# A nanobody against a Streptomyces STAS domain, change by change

Let's begin with a leucine. It sits at the end of a helix in our target, a STAS domain-containing protein from Streptomyces, and it offers a binder both a hydrophobic side chain to cover and a backbone to hydrogen-bond with.

Here is the target: MLLVTHRSDRAVVIALRGEVDLESVEPLRLALDREARQGGVPVVLDLSAVGFADTAMINVLLRARPGLGDRLRLAAPSALVMRLLRVLSLDEVFTIRAGRAACLDV

And here is our starting nanobody: EVQLVESGGGLVQPGGSLTLSCAASGFTVSSYSIAWYRQAPGKKRELVAGILILGMTYYMDSVKGRFTISRDNAKNSVYLQMNSLRAEDTAVYYCATRFVDLDDDDPDSVKTLWGQGTLVTVSS

Folding the sequences together gives this model.
Amino acid sequence: MLLVTHRSDRAVVIALRGEVDLESVEPLRLALDREARQGGVPVVLDLSAVGFADTAMINVLLRARPGLGDRLRLAAPSALVMRLLRVLSLDEVFTIRAGRAACLDV
Amino acid sequence: EVQLVESGGGLVQPGGSLTLSCAASGFTVSSYSIAWYRQAPGKKRELVAGILILGMTYYMDSVKGRFTISRDNAKNSVYLQMNSLRAEDTAVYYCATRFVDLDDDDPDSVKTLWGQGTLVTVSS
């Protein structure tokens, strides 16, 4: 799994590529934890290049909610990731938008 | 036959407490994510709280800190402990689980099994 962070004065964009599972999720956990401590701007998690995710990613996102609140936004989850979120009733818990720009228009 | 049956609703004064139960039959409750929803008169049904297969819980902001969801695998049941109740908590409460309809590859193929609902009225 590849994680890239792009910082600006308007947002932090965390872009993921590949598969997010128990073996690969730790960099995501650390990145979200860091942004919870930094404060201020939206944190956009770009899932457009994520081909697979399981409950390991979900647990990291849920644990990040207390620190990030409404700053955390999910961009462009695949149909598979979206189905995972819906089966767990989490599509109503997180802010989910079709792309990075839509995440900033919340 | 698979079912979810809610119980424990009733009339309670503001600031009071109430425990709702959601009993599952025909399937093992710990094998699914279970969520509580509510519907107040004239409003759409809204998510309240949920519990995942491995036991992680989540709450919507309107109830966080006042409501607690838990699961008892021996009784095949999920509970919603509601404290510090307010008039705006008045609603029919439903427990629900979701599953994938294998006949359809559409991302919207997820289906919901609902209970019948139990009424909670918060009033002096």
């Amino acid at each position: 799994m590849l994680l890239v962070t792009h910082r600006s004065d308007r947002a932090v964009v965390i872009a993921l590529r590949g598969e997010v599972d128990l073996e690969s999720v730790e960099p995501l956990r650390l990145a979200l934890d860091r942004e919870a401590r930094q404060g201020g701007v939206p944190v956009v998690l770009d899932l457009s290049a994520v081909g697979f995710a399981d409950t390991a990613m979900i647990n990291v996102l849920l644990r990040a909610r207390p620190g990030l609140g409404d700053r955390l936004r999910l961009a462009a989850p695949s149909a598979l990731v979206m189905r995972l979120l819906r089966v767990l009733s989490l599509d109503e818990v997180f802010t989910i938008r079709a792309g990075r720009a839509a995440c900033l228009d919340v | 036959e698979v079912q979810l049956v809610e119980s424990g609703g009733g009339l309670v004064q503001p600031g009071g407490s109430l425990t709702l139960s959601c009993a599952a039959s025909g399937f093992t409750v710990s094998s699914y994510s279970i969520a509580w929803y509510r519907q107040a008169p004239g409003k759409k049904r809204e998510l309240v709280a949920g519990i995942l297969i491995l036991g992680m819980t989540y709450y919507m902001d309107s109830v966080k800190g006042r409501f607690t969801i838990s699961r008892d695998n021996a009784k095949n049941s999920v509970y919603l402990q509601m404290n510090s109740l307010r008039a705006e908590d008045t609603a029919v409460y439903y427990c629900a689980t979701r599953f994938v309809d294998l006949d359809d590859d559409d991302p919207d193929s997820v289906k919901t099994l609902w209970g019948q609902g139990t009424l909670v009225t918060v009033s002096s």

That leucine is the target's Leu88. On one side, the target's Leu62, Leu90 and Val93 meet the binder's CDR2 loop. On the other, its Arg83, Arg86, Val87, Asp91 and Glu92 meet CDR3. Residues are numbered sequentially along each chain, without an antibody scheme.

All the structures and binding effects here come from calculation, not experiment. Each round is compared with the reference, meaning the best design so far.

## Round 1: L52V+Y58F+Y59K

We start in CDR2 with L52V+Y58F+Y59K, and predicted affinity increases. Val52 keeps the target's Leu62 and trades Leu88 for Leu90. Phe58 stays against Leu90 and Val93, giving up Leu62 and the tyrosine's hydrogen bond to the Leu88 backbone. Lys59 forms a backbone hydrogen bond to the target's Arg65, which Tyr59 only grazed. We cannot divide the credit, and all three changes enter the reference.

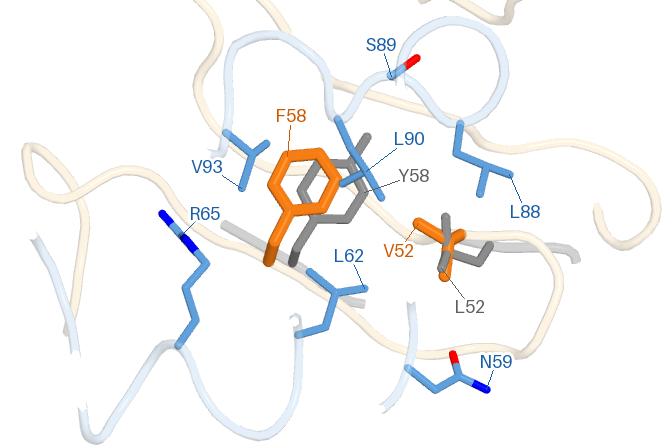
Y58F and L52V near the target's Leu62, Leu88, Leu90 and Val93, with old side chains gray, new ones orange and target residues blue. Throughout, dashed lines are the polar contacts of just the one model drawn; the text follows the consensus of the predictions, so the two can differ.

## Round 2: V52M+V110Q

V52M+V110Q gives a large predicted loss. In the reference, Val52 rests on the target's Leu62 and Leu90, and Val110 in CDR3 lies against Arg86. The variant cannot be placed reliably, so we have no new contacts to read. Methionine may be too long, or glutamine too polar. We keep both valines.

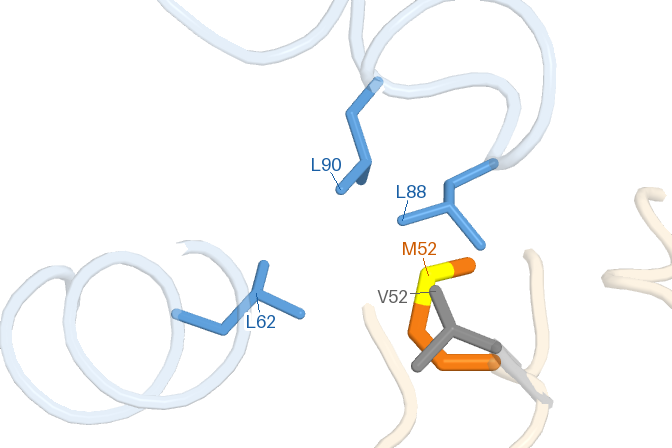
V52M beside the target's Leu62, Leu88 and Leu90.

## Round 3: L54G

L54G, in CDR2, is computed to be favorable. Leu54 touched the target's Thr55, whereas glycine has no lasting partner. Why would removing a contact help? Perhaps glycine lets the loop settle more comfortably. A close approach between the binder's Asp61 and the target's Asp70, which arose in round 1, also disappears, possibly relieving repulsion. Gly54 is carried forward.

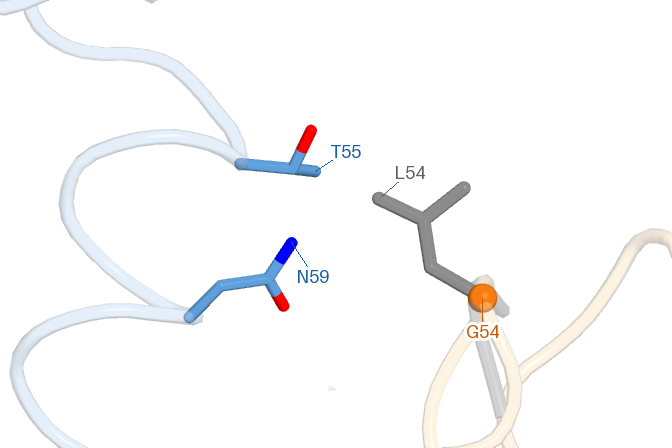
L54G with the target's Thr55 and Asn59.

## Round 4: F58W+R98L+V110I

With F58W+R98L+V110I, predicted affinity decreases sharply, and no dependable complex emerges. Consider what Arg98 in CDR3 does in the reference: it hydrogen-bonds to the target's Arg86 backbone, lies across Val87 and Ser89, and forms a salt bridge with Asp91. Leucine can make neither polar interaction. Tryptophan might also crowd the target's Leu90 and Val93, so the cause stays open. The reference stands.

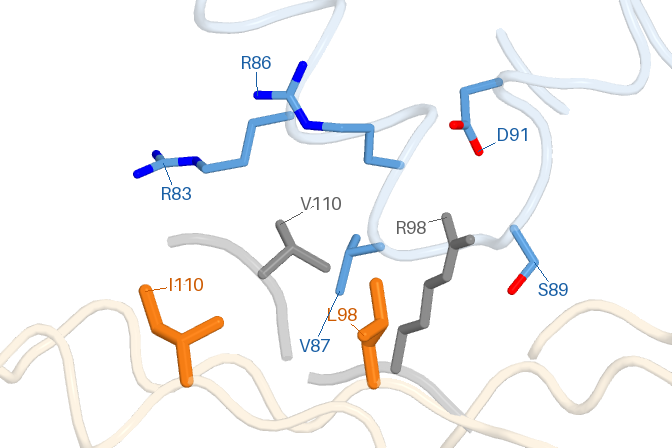
R98L and V110I, laid onto the earlier design's pose, near the target's Arg86, Val87, Ser89 and Asp91.

## Round 5: I53P

Back in CDR2, I53P brings a predicted gain. Proline touches the target's Leu88, as isoleucine did. The differences lie nearby: the binder's Ser33 gains a hydrogen bond to the Leu88 backbone, while Val52 lets go of the target's Leu90. Proline restricts its own backbone, so it may hold the loop in a useful shape. Pro53 joins the reference.

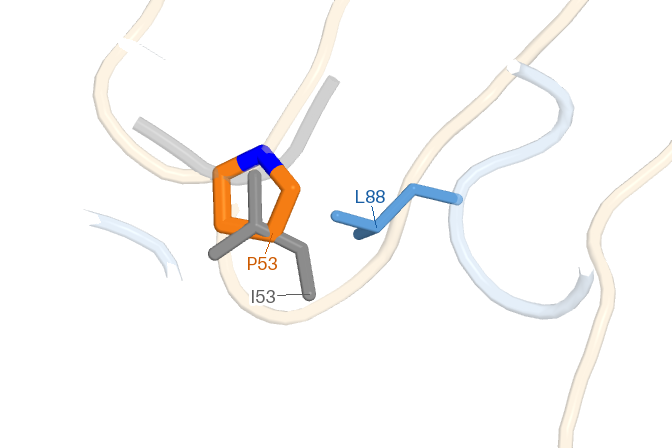
I53P next to the target's Leu88.

## Round 6: F58K

F58K is expected to hurt badly. Phe58 covers the target's Ser89, Leu90 and Val93, and with lysine there the binder finds no convincing position. This time a single change is responsible. The likely reason is that a flexible, charged side chain makes a poor substitute for a ring on a largely hydrophobic patch. Phe58 stays.

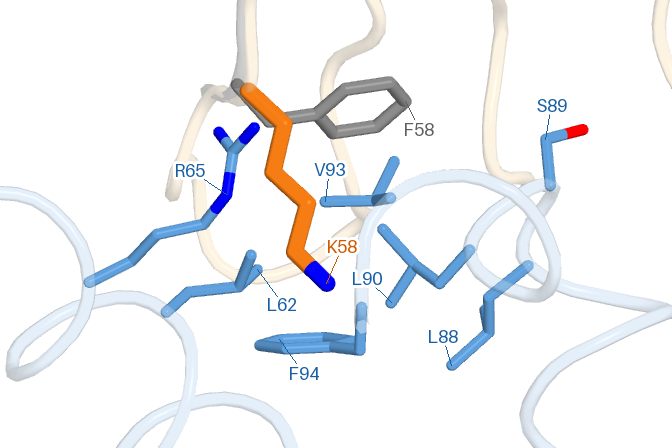
F58K, laid onto the earlier design's pose, among target residues including Leu62, Ser89, Leu90 and Val93.

## Round 7: V100Y+V110Y

V100Y+V110Y puts two rings into CDR3 and is computed to be unfavorable. Tyr100 settles against the target's Arg83 and Val87, which the valine only brushed. Tyr110 keeps Arg86 but loses Val87. Two bulky residues may fit awkwardly along this helix, though the contacts alone do not establish that. Neither change is kept.

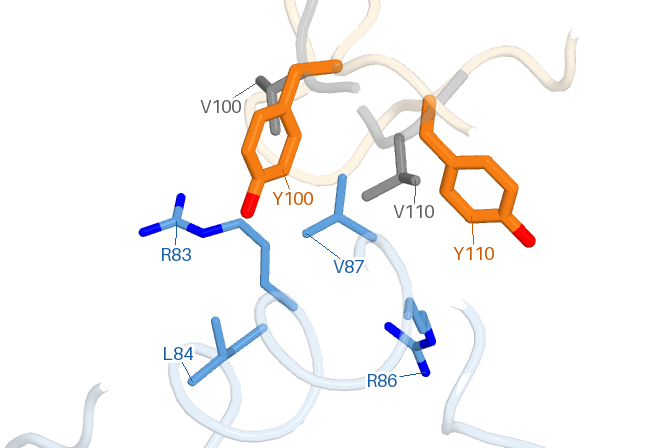
V100Y and V110Y with the target's Arg83, Leu84, Arg86 and Val87.

## Round 8: V52M+R98L

For V52M+R98L, the predicted loss is large, and the binding geometry is too uncertain to interpret. The changes replace a compact contact with the target's Leu62 and remove the group that bonds to Arg86 and Asp91. Each has appeared in an earlier predicted loss, but neither alone, so either or both could be responsible. The reference is unchanged.

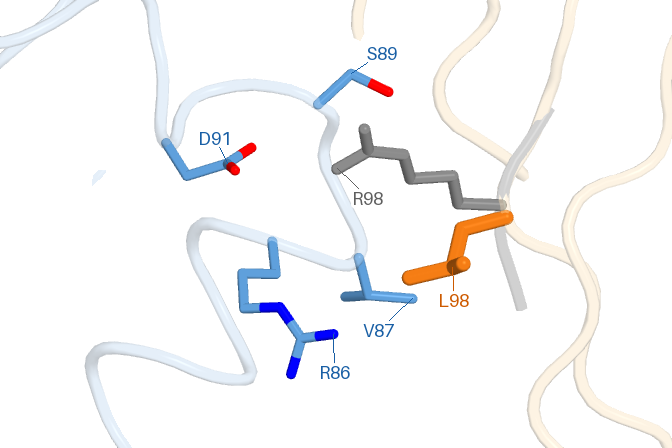
R98L, laid onto the earlier design's pose, with the target's Arg86, Val87, Ser89 and Asp91.

## Round 9: V52I+R98A+F99A

V52I+R98A+F99A is computed to be strongly unfavorable, and here we have contacts to inspect. Ile52 keeps the target's Leu62 and adds Leu88. Binder position 99 only skims Val87, before and after. Ala98 still touches Val87, but the Arg86 hydrogen bond, Ser89 contact and Asp91 salt bridge are gone. The missing arginine is the likeliest cause, although it is not isolated. We keep none of these changes.

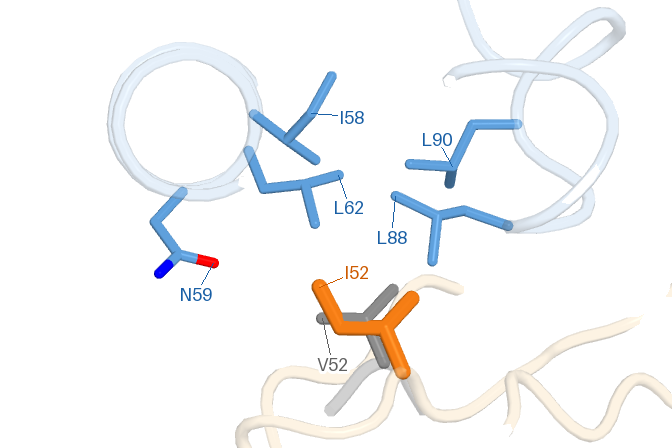
V52I near the target's Ile58, Asn59, Leu62, Leu88 and Leu90.

## Round 10: S33L

Now to CDR1, where S33L leaves predicted affinity about the same. Leucine gives up serine's hydrogen bond to the target's Leu88 backbone and leans on Leu88 and Ser89. Meanwhile, the binder's framework Tyr37 gains hydrogen bonds to Ser89 and Glu92, and its Val52 reaches Leu88. These exchanges appear to cancel, and the reference keeps Ser33.

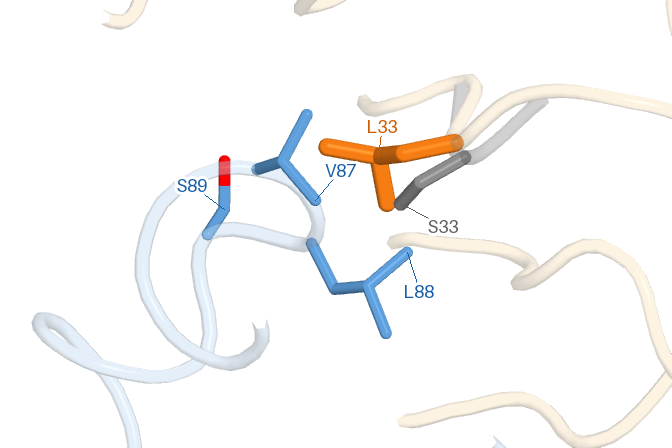
S33L beside the target's Val87, Leu88 and Ser89.

## Round 11: S33F

At the same position, S33F produces a large predicted loss. Like leucine, phenylalanine contacts the target's Leu88 and Ser89 without the backbone hydrogen bond, so that missing bond is hardly a sufficient explanation. Some contacts are gained, but the binder's Pro53 leaves Leu88 and its Asp108 stops packing against Arg83. Possibly the bigger, rigid ring displaces its neighbors. We set it aside.

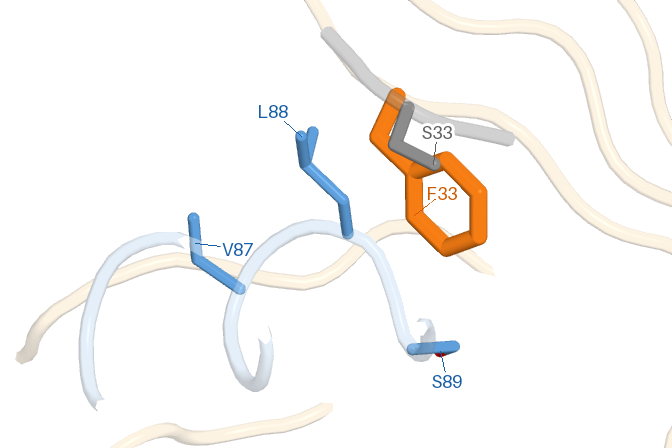
S33F beside the target's Val87, Leu88 and Ser89.

## Round 12: S33N+F58Y

With S33N+F58Y, predicted affinity decreases. Asn33 retains the hydrogen bond to the target's Leu88 backbone and adds one to Ser89. Tyr58 also bonds to that backbone and trades Ser89 for Leu62, while the binder's Pro53 loses Leu88. Notice that extra hydrogen bonds need not help: burying polar groups means stripping away water, a cost these bonds may not repay. The reference holds.

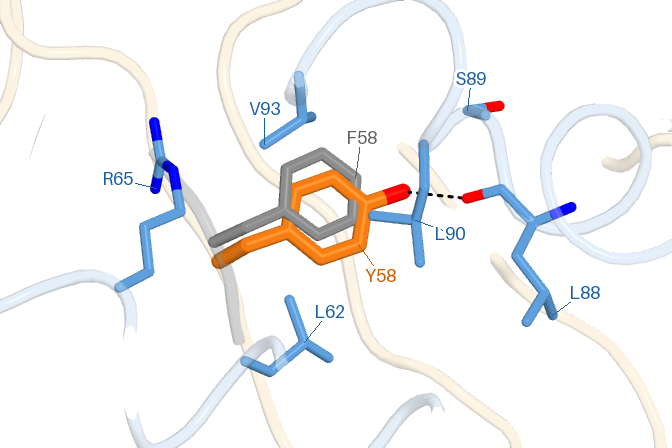
F58Y among target residues including Leu62, Leu88, Leu90 and Val93.

## Round 13: V110I

V110I is computed to be roughly neutral. Isoleucine lies against the target's Arg86 and Val87 just as valine does, while elsewhere the binder's Met56 loses touch with Asn59. The extra carbon seems tolerated, which suggests that round 4's predicted loss owed more to its other changes. Val110 remains.

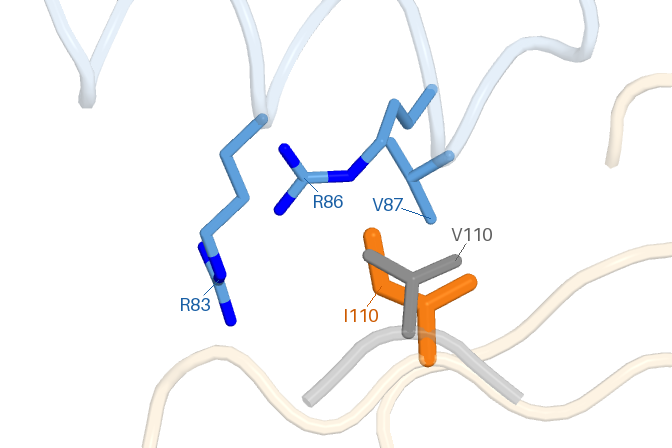
V110I with the target's Arg83, Arg86 and Val87.

## Round 14: D108Q

D108Q, also in CDR3, is expected neither to help nor to hurt. Asp108 forms a salt bridge with the target's Arg83, and glutamine contacts Ala79 instead. The binder's Pro107 picks up a backbone hydrogen bond to Arg83. That may compensate, or the salt bridge may be worth little. We stay with Asp108.

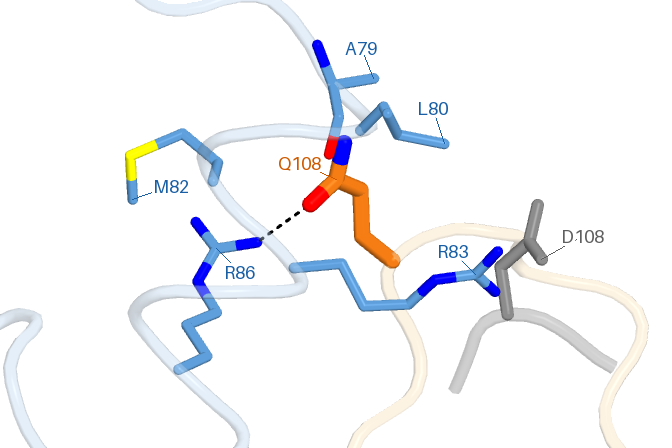
D108Q, with the old binder laid onto the new pose, near the target's Ala79, Arg83 and Arg86.

## Round 15: S33L+M56A

S33L+M56A yields a predicted gain. Ala56 in CDR2 keeps methionine's contacts with the target's Asn59, Leu62 and Arg63, and adds a backbone hydrogen bond to Asn59. Leu33 covers Leu88 without serine's hydrogen bond. In the binder's framework, Tyr37 bonds to Ser89 and Leu47 meets Glu92.

Because S33L alone was neutral, the gain points to M56A, by itself or in concert with Leu33. A smaller side chain plausibly lets the loop approach the helix. Both changes enter the reference.

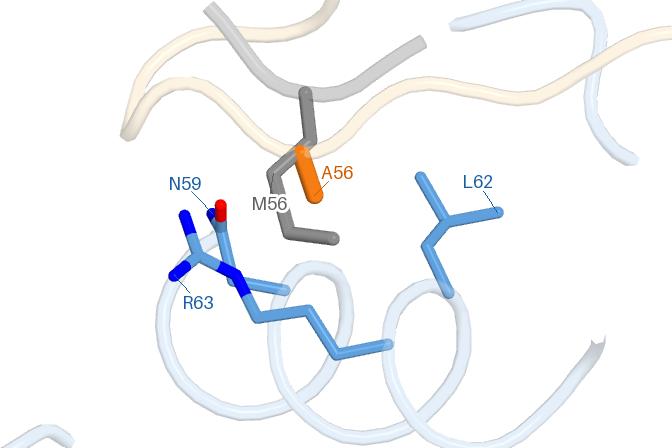
M56A against the target's Asn59, Leu62 and Arg63.

## Round 16: F99I+V100L

F99I+V100L is expected to hurt considerably, and it leaves no trustworthy model of the complex. In the reference, Phe99 hardly reaches the target's Val87, and Val100 rests on Arg83. Such modest contacts do not explain the result, though the changes might disturb the shape of CDR3. Neither is adopted.

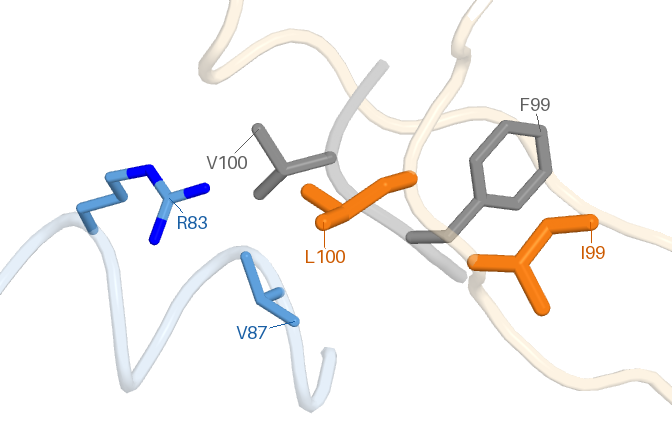
V100L and F99I near the target's Arg83 and Val87.

## Round 17: F99Y+D105P+S109V

After F99Y+D105P+S109V, predicted affinity is essentially unchanged. Tyr99 grazes the target's Val87 as phenylalanine does, and binder positions 105 and 109 have no consistent target contact in either version. The binder's Asp108 gains a backbone hydrogen bond to Arg86, with no evident benefit. We retain the reference.

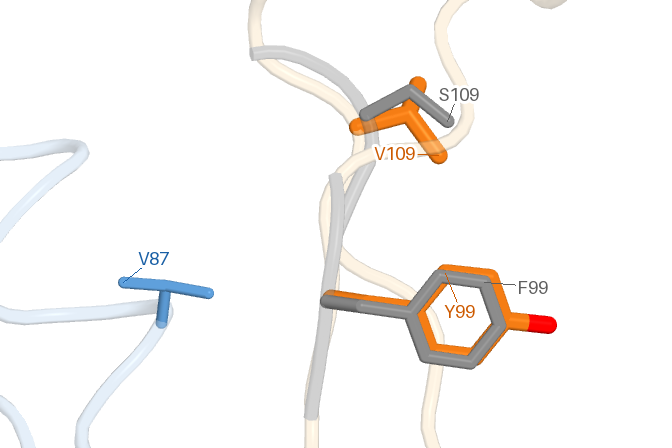
F99Y and S109V with the target's Val87.

## Taken together: S33L+L52V+I53P+L54G+M56A+Y58F+Y59K

The best design overall is the one from round 15. It shows a large predicted gain over the start, and its interface is modelled with confidence.

Here is its sequence: EVQLVESGGGLVQPGGSLTLSCAASGFTVSSYLIAWYRQAPGKKRELVAGIVPGGATFKMDSVKGRFTISRDNAKNSVYLQMNSLRAEDTAVYYCATRFVDLDDDDPDSVKTLWGQGTLVTVSS

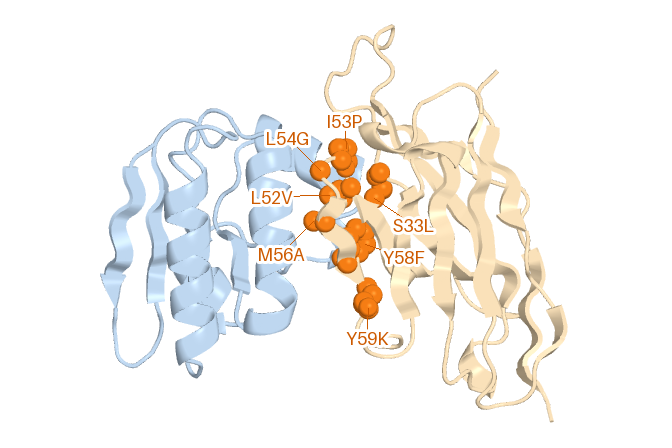
The whole final complex, with the target pale blue, the binder pale orange and the side chains that differ from the start as orange spheres.

So what does this target want? Over its Leu62, Leu88, Leu90 and Val93, the predictions favor hydrophobic side chains of suitable size: phenylalanine at binder position 58, valine at 52, and leucine at 33, where serine does comparably well. They disfavor lysine at 58 and phenylalanine at 33. Facing the target's Asn59 and Arg63, they favor a compact CDR2, with Pro53, Gly54, Gly55 and Ala56 hydrogen-bonding through their backbones.

On the charged side, the predictions favor keeping the binder's Arg98, which reaches the target's Arg86 backbone, Ser89 and a nearby acid, Glu92 in the final model, supported by the binder's Tyr37. Every variant lacking that arginine shows a large predicted loss, though always alongside other changes. Along the target's Arg83, Arg86 and Val87, they favor valine at binder position 100 and valine or isoleucine at 110 over a pair of tyrosines, with an aromatic residue the safer choice at 99. Throughout, the predictions favor a close fit over added bulk or extra hydrogen bonds for their own sake.